# Side-chain swaps in a minibinder against a Burkholderiaceae thioesterase

This site on a Burkholderiaceae thioesterase poses a mixed chemical problem: an exposed strand edge with backbone groups to satisfy, hydrophobic surface beside it, and a rim rich in arginines. The binder facing it is an 85-residue minibinder. All structures here are computed, and effects on binding are estimated from them rather than measured.

Target sequence: MSREPYSKTIVTRWADIDCNQHMRNSAYSDWATYVRSEWLNEAGFDVRTMVAANLAPVLFEERTRFLKEILLGEHVAIDLQLAGVNHDGSRFHMRQTFRRGDTPCAIYEIKGAWFDIALRRIVAPPPGLLEASDKLERTDDFAHLVSSRE

Starting binder: GFIVELDDGEEFEVDPDIDAMIDFVEDIFANYPLSNIAYIRDKNRISQNSGADYFDEDENTLTRYGINFFGLFPPEEVEAYLASQ

Co-folded model of the target and the binder:
Amino acid sequence: MSREPYSKTIVTRWADIDCNQHMRNSAYSDWATYVRSEWLNEAGFDVRTMVAANLAPVLFEERTRFLKEILLGEHVAIDLQLAGVNHDGSRFHMRQTFRRGDTPCAIYEIKGAWFDIALRRIVAPPPGLLEASDKLERTDDFAHLVSSRE
Amino acid sequence: GFIVELDDGEEFEVDPDIDAMIDFVEDIFANYPLSNIAYIRDKNRISQNSGADYFDEDENTLTRYGINFFGLFPPEEVEAYLASQ
Repeated sequence: MSREPYSKTIVTRWADIDCNQHMRNSAYSDWATYVRSEWLNEAGFDVRTMVAANLAPVLFEERTRFLKEILLGEHVAIDLQLAGVNHDGSRFHMRQTFRRGDTPCAIYEIKGAWFDIALRRIVAPPPGLLEASDKLERTDDFAHLVSSRE
Repeated sequence: GFIVELDDGEEFEVDPDIDAMIDFVEDIFANYPLSNIAYIRDKNRISQNSGADYFDEDENTLTRYGINFFGLFPPEEVEAYLASQ
């Protein structure tokens, strides 16, 4: 299975901009979440499917590194890369870079895990979701996640 | 650590460490099974005094710790599904 880039382009709107005339901090999370949800929906794992399977993607950490300001009306490409997974794919680290053309403007990262609501524990994701995750490009610094729980 | 407040007002201090947060999530569902809206309520808050957000001026980086069920999806998409049931 070869890995493929995943990206969506957005255009900033008035609601994305703060009083300092650049993209507000929460807008980075909002747009990054939109791109991730589109990836999941295209892979066949929308909210409906997740709830029916008692599967919840729990996020524990969000990190945003601000590099260049993003202004109203700009066209911004936002990708999705895998920066880490543990041995069964139950824990994940994803990175999404906001680019204006070839210029990186922000690097957004999340760390999370798949949780089974009925079993009440972290679980490996279903095979179809694991396959979709495996198709994502990996970051240059991709690392296998290690847990003290092992 | 940071403070997690449940919808019933109960508060817990959690270390900003992924293993500790996983342990907390597994423990909370073992001890509070009556909270049947946990994946909806997680969107309601992680309540902090200085808590979930840390800004590193040298790296110009904002780090936010929290426990956000269905955090790969926009909250409005989750809410729209639940309202349609």

In the starting model, the binder's fourth strand pairs with the target's strand edge, its first helix lies across target Phe60, and its loop around positions 69–74 reaches toward the target's helices. Each round makes swaps in the parent sequence, the best binder so far, and they carry forward only where stated. Swapped residues are always the binder's, and the partners they touch are the target's.

Round 1. Y39D replaces a tyrosine resting on target Ile117, and G66S a glycine whose backbone bonds with Phe60. The pair is predicted to be neutral. Asp39 has no stable partner, while Ser66 keeps the backbone bond in a shifted pose, so the tyrosine's contact appears dispensable.

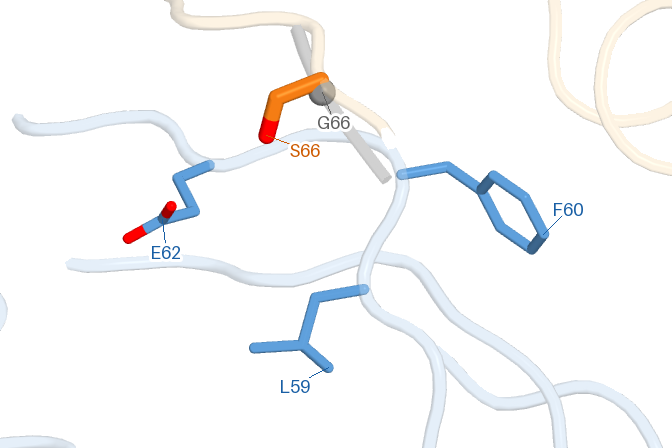
G66S near target Leu59, Phe60 and Glu62, with the old side chain in gray, the new in orange and target residues in blue. In every panel, a dashed line is a polar contact in that particular model; some don't hold up in repeat predictions, and the text doesn't count them.

Round 2. D19Q changes an aspartate that forms a salt bridge with target Arg91 and hydrogen bonds with Ser147 and Ser148. F73I changes a ring lying among Leu40, Val47, Met50 and Pro57. The variant is predicted to bind far more weakly. Gln19 holds only Ser147, and Ile73 only Val47 and Met50, so lost charge pairing and thinner hydrophobic coverage may both contribute.

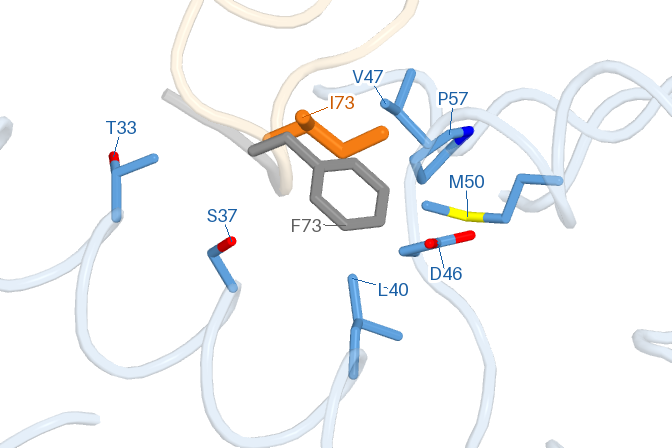
F73I among target Leu40, Val47, Met50 and Pro57.

Round 3. R64Y and Y65H alter the pairing strand, where binder Arg64 shares a backbone bond with target Glu62 and Tyr65 leans on Glu61. The modelled interface deteriorates sharply, leaving no reliable pose. Removing a positive charge beside these glutamates is one possible cause.

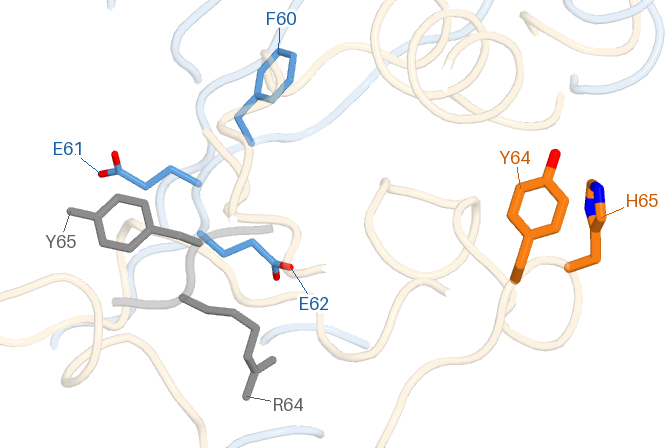
R64Y and Y65H, overlaid on the parent's pose, near target Phe60, Glu61 and Glu62.

Round 4. D19G removes the aspartate paired with target Arg91, and F70I replaces a ring touching Val51, Ala56, Pro57 and Ile117. Together they are expected to reduce affinity greatly. The binder cannot be placed with confidence. Glycine may loosen the first helix as well as forfeit the salt bridge, and isoleucine may cover less surface.

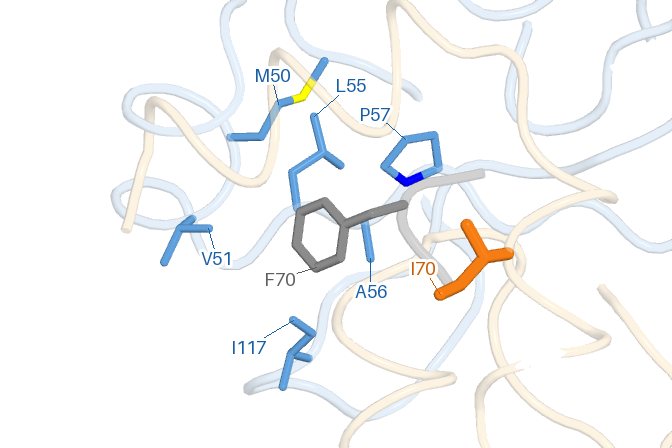
F70I, overlaid on the parent's pose, near target Val51, Ala56, Pro57 and Ile117.

Round 5. I18P replaces a helix residue against target Phe60 and Arg91, while T61S trims a strand residue against Arg63 and Arg65. The change is predicted to be deleterious. Ser61 keeps both neighbours and adds a hydrogen bond to Arg63, whereas Pro18 only grazes Arg91, making lost packing on Phe60 the likelier cause.

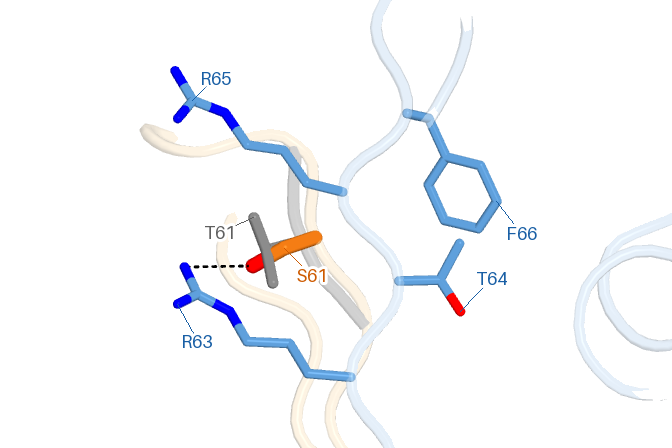
T61S beside target Arg63, Thr64, Arg65 and Phe66.

Round 6. D19S shortens the partner of target Arg91, and Y81F takes the hydroxyl from a ring on Val47, Arg48 and Val51. Much weaker binding is predicted. Phe81 retains those contacts, but Ser19 loses the salt bridge and only brushes Ser147 and Ser148, which points toward position 19.

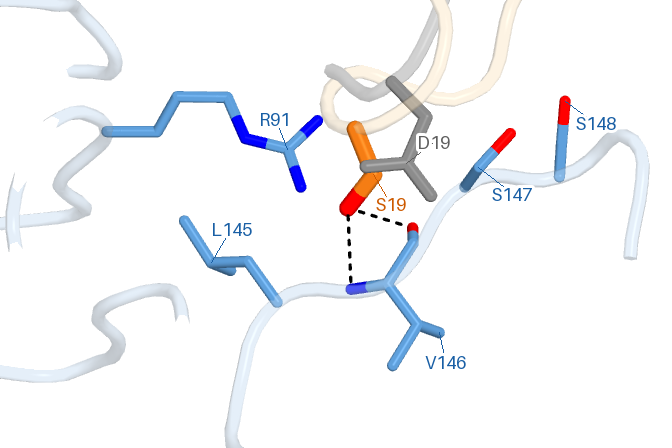
D19S, with the old binder overlaid on the new pose, near target Arg91, Ser147 and Ser148.

Round 7. N60Y and N68V replace asparagines whose backbones pair with target Phe66 and Leu59, respectively. The side chain of binder Asn60 also bonds to the Phe66 backbone. The swaps are predicted to be strongly deleterious, and no dependable pose emerges. Losing that amide's bond could fray the strand pairing.

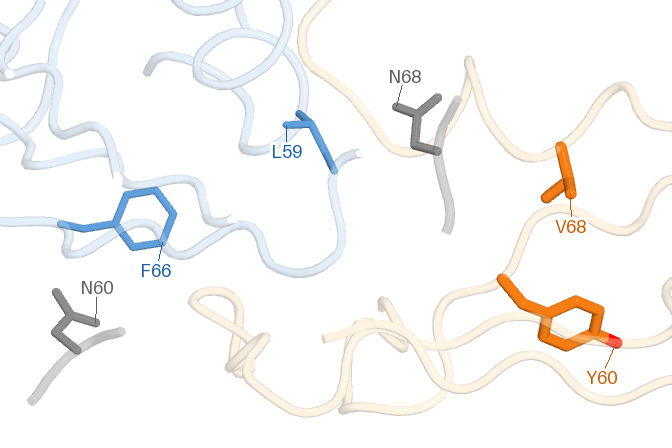
N60Y and N68V, overlaid on the parent's pose, with target Leu59 and Phe66.

Round 8. I22L reshapes a side chain nestled among target Phe60, Arg91, Ile122 and Arg149, and P74Y replaces a loop proline against Thr33 and Ser37. The modelled interface deteriorates severely. The placement is too uncertain to read contacts, but position 22 may need isoleucine's shape, or the loop may need proline's rigidity.

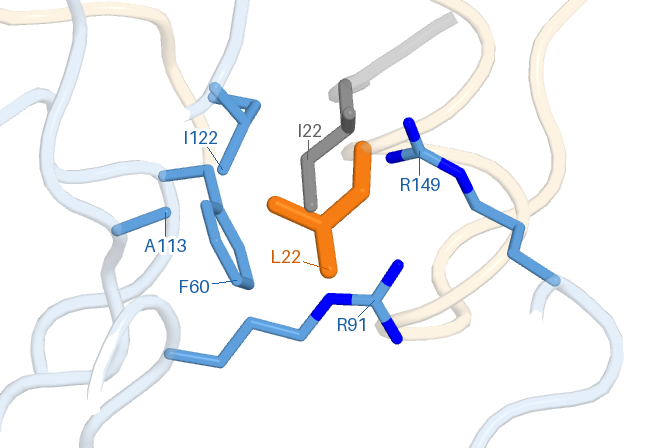
I22L among target Phe60, Arg91, Ile122 and Arg149.

Round 9. I22Y enlarges the same isoleucine on target Phe60. E26V removes a glutamate that touches Arg121, bonds to the Ile122 backbone and pairs with Arg149. A large drop in affinity is expected. Tyr22 reaches only Ile122 and Val26 only Arg120, while binder Asp19 loses its bonds to the target serines. Added bulk and lost polar anchoring probably unseat the helix.

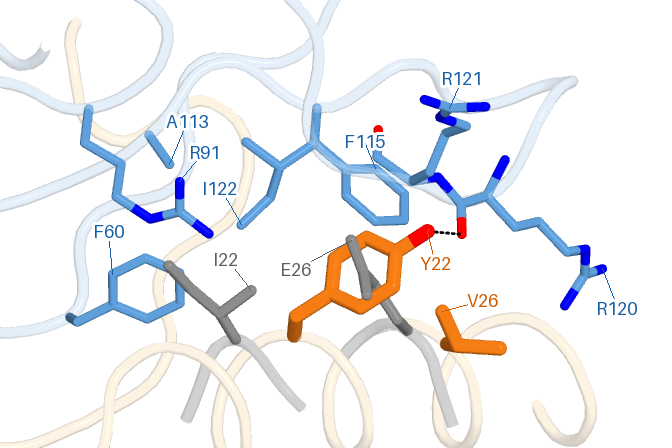
I22Y and E26V near target Phe60, Arg91, Arg120, Arg121 and Ile122.

Round 10. R64P changes the strand residue paired with target Glu62, and F73E the ring against Leu40, Val47 and Met50. This variant is predicted to bind much more weakly, with no trustworthy pose. Either swap could be responsible: proline lacks the backbone NH used in strand pairing, and glutamate brings charge to a hydrophobic patch.

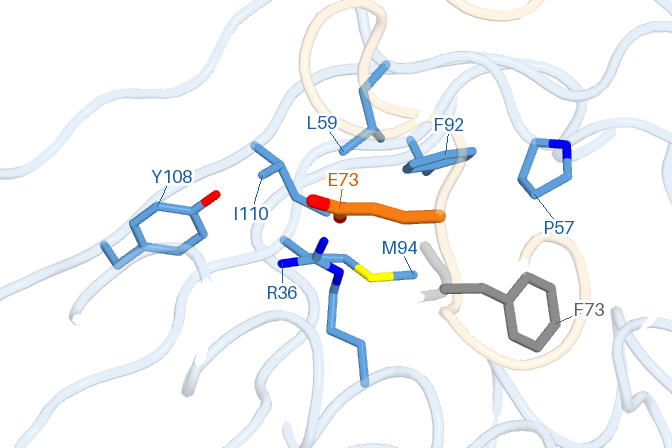
F73E, overlaid on the parent's pose, with target Arg36, Pro57, Leu59 and Phe92.

Round 11. N68L replaces the backbone partner of target Leu59, and L72I alters a leucine in the pocket lined by Arg36, Leu40, Pro57, Leu59, Phe92 and Trp114. The pair is predicted to be highly deleterious. The binder's position is unresolved, so contacts offer no explanation, though isoleucine's branching near the backbone might fit the pocket poorly.

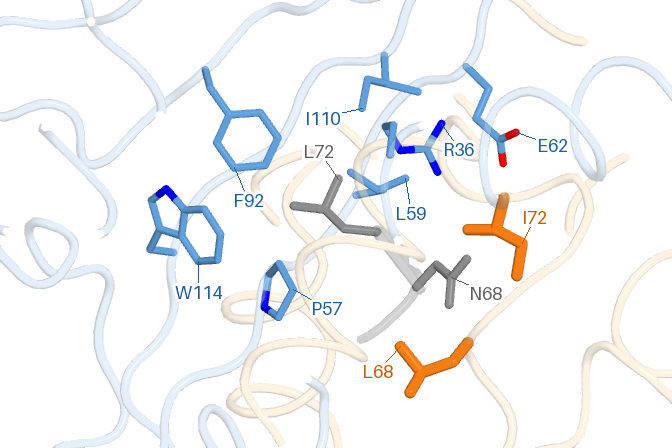
N68L and L72I, overlaid on the parent's pose, near target Pro57, Leu59, Phe92 and Trp114.

Round 12. Y39L replaces the tyrosine on target Ile117, and L62F a strand leucine that pairs with Thr64 and touches Phe66. The modelled interface improves, and both swaps enter the parent sequence. Leu39 has no persistent contact, and Phe62 keeps the leucine's partners. Aromatic packing against Phe66 is a plausible gain, though the contacts alone do not explain the result.

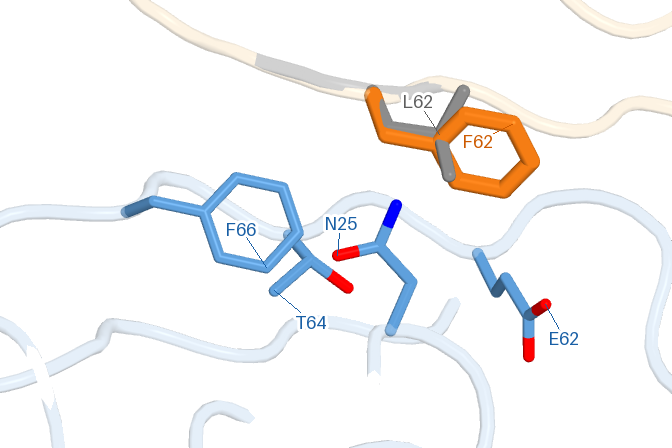
L62F near target Asn25, Glu62, Thr64 and Phe66.

Round 13. F29Q replaces a residue that rests on target Arg120 and bonds to it through the backbone, while N68F changes the partner of Leu59. Affinity is expected to stay about the same. Gln29 touches Phe115 and Arg120, and Phe68 keeps the backbone bond while lying against Leu59. Asparagine therefore seems inessential at 68, and rounds 7 and 11 may reflect side-chain shape or the accompanying swaps.

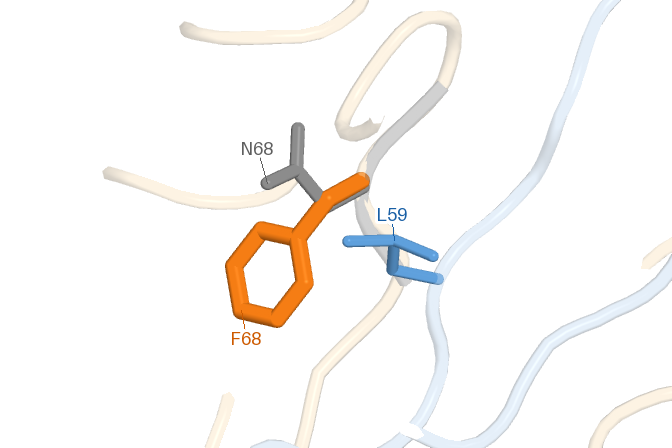
N68F beside target Leu59.

Round 14. I22W enlarges the isoleucine between target Phe60 and Ile122, and Y32D replaces a loop tyrosine whose backbone bonds to Arg120. They are expected to reduce affinity severely. No convincing pose is found. Tryptophan may overfill the space, consistent with the other rounds that alter Ile22, although none changes it alone.

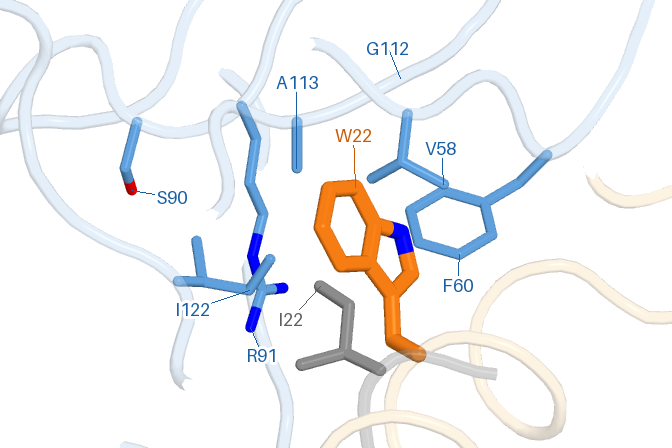
I22W, overlaid on the parent's pose, among target Val58, Phe60, Arg91 and Ile122.

Round 15. R64N replaces an arginine that now lies against target Glu62 as well as pairing with its backbone, and V78A trims a valine just grazing Val47. Weaker binding is predicted. Asn64 keeps only the backbone bond, and Ala78 has no lasting contact. As in rounds 3 and 10, losing a positive charge near Glu62 may matter.

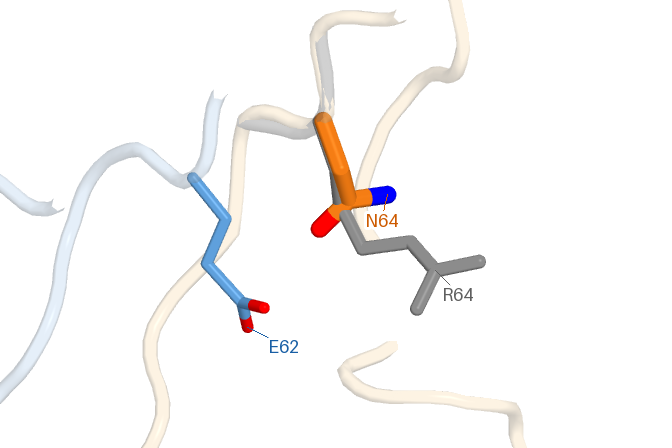
R64N opposite target Glu62.

Round 16. F62L restores leucine in place of the ring on target Phe66, and L72F enlarges the leucine in the pocket around Leu40 and Phe92. The combination is predicted to be neutral, so the parent sequence stands. Phe72 additionally reaches Trp39, Met94 and Ile110 and forms a backbone bond with Ser37, while Leu62 loses contact with Phe66. A gain and a loss may be cancelling.

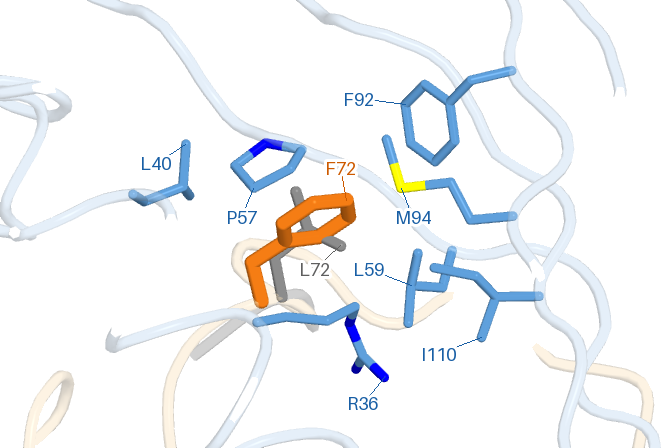
L72F among target Leu40, Leu59, Phe92, Met94 and Ile110.

Round 17. K43M replaces a second-helix lysine with no regular target contact, and L72F again replaces the pocket leucine, this time with binder Phe62 retained. The swaps are expected to enhance affinity, and both are kept. Met43 settles on target Phe115 and Ile117, while Phe72 again reaches Trp39, Met94 and Ile110. A fuller pocket and a new hydrophobic contact probably both help, but their shares cannot be separated.

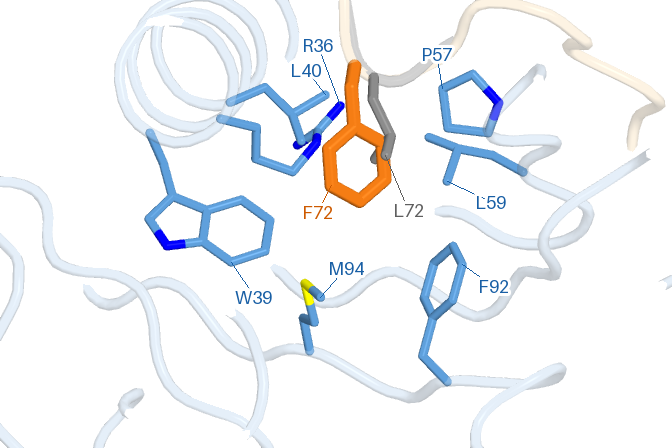
L72F among target Arg36, Trp39, Leu40, Phe92 and Met94.

The best design comes from round 17 and carries Y39L, K43M, L62F and L72F. Its interface is modelled with confidence, and it is predicted to bind far more tightly than the starting binder.

Final binder: GFIVELDDGEEFEVDPDIDAMIDFVEDIFANYPLSNIALIRDMNRISQNSGADYFDEDENTFTRYGINFFGFFPPEEVEAYLASQ

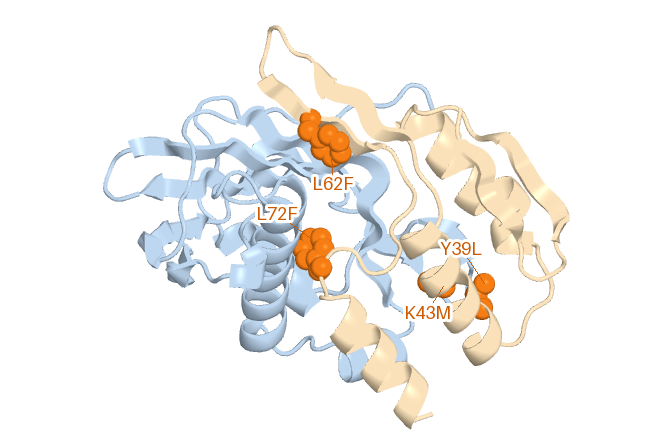
The final complex, with the target pale blue, the binder pale orange and the side chains that differ from the start as orange spheres.

The predictions favor a binder whose backbone, from position 60 to 68, pairs with the target's edge between Leu59 and Phe66. Along it, they favor asparagine at 60, phenylalanine at 62 against target Phe66, and arginine at 64 near Glu62. Hydrophobic anchoring comes from phenylalanines at 70, 72 and 73, with 72 filling the pocket, and from methionine at 43 over target Phe115 and Ile117. On the first helix, the models prefer isoleucines at 18 and 22 over target Phe60, with acidic residues at 19 and 26 facing Arg91 and Arg149.

Binder positions 29, 39 and 66 appear more forgiving. The predictions disfavor removing the charges at 19, 26 or 64, reshaping Ile22, placing proline at 18 or 64, and putting isoleucine at 70, 72 or 73 or an acid at 73. Because every swap comes with a partner, each single-position preference remains an inference.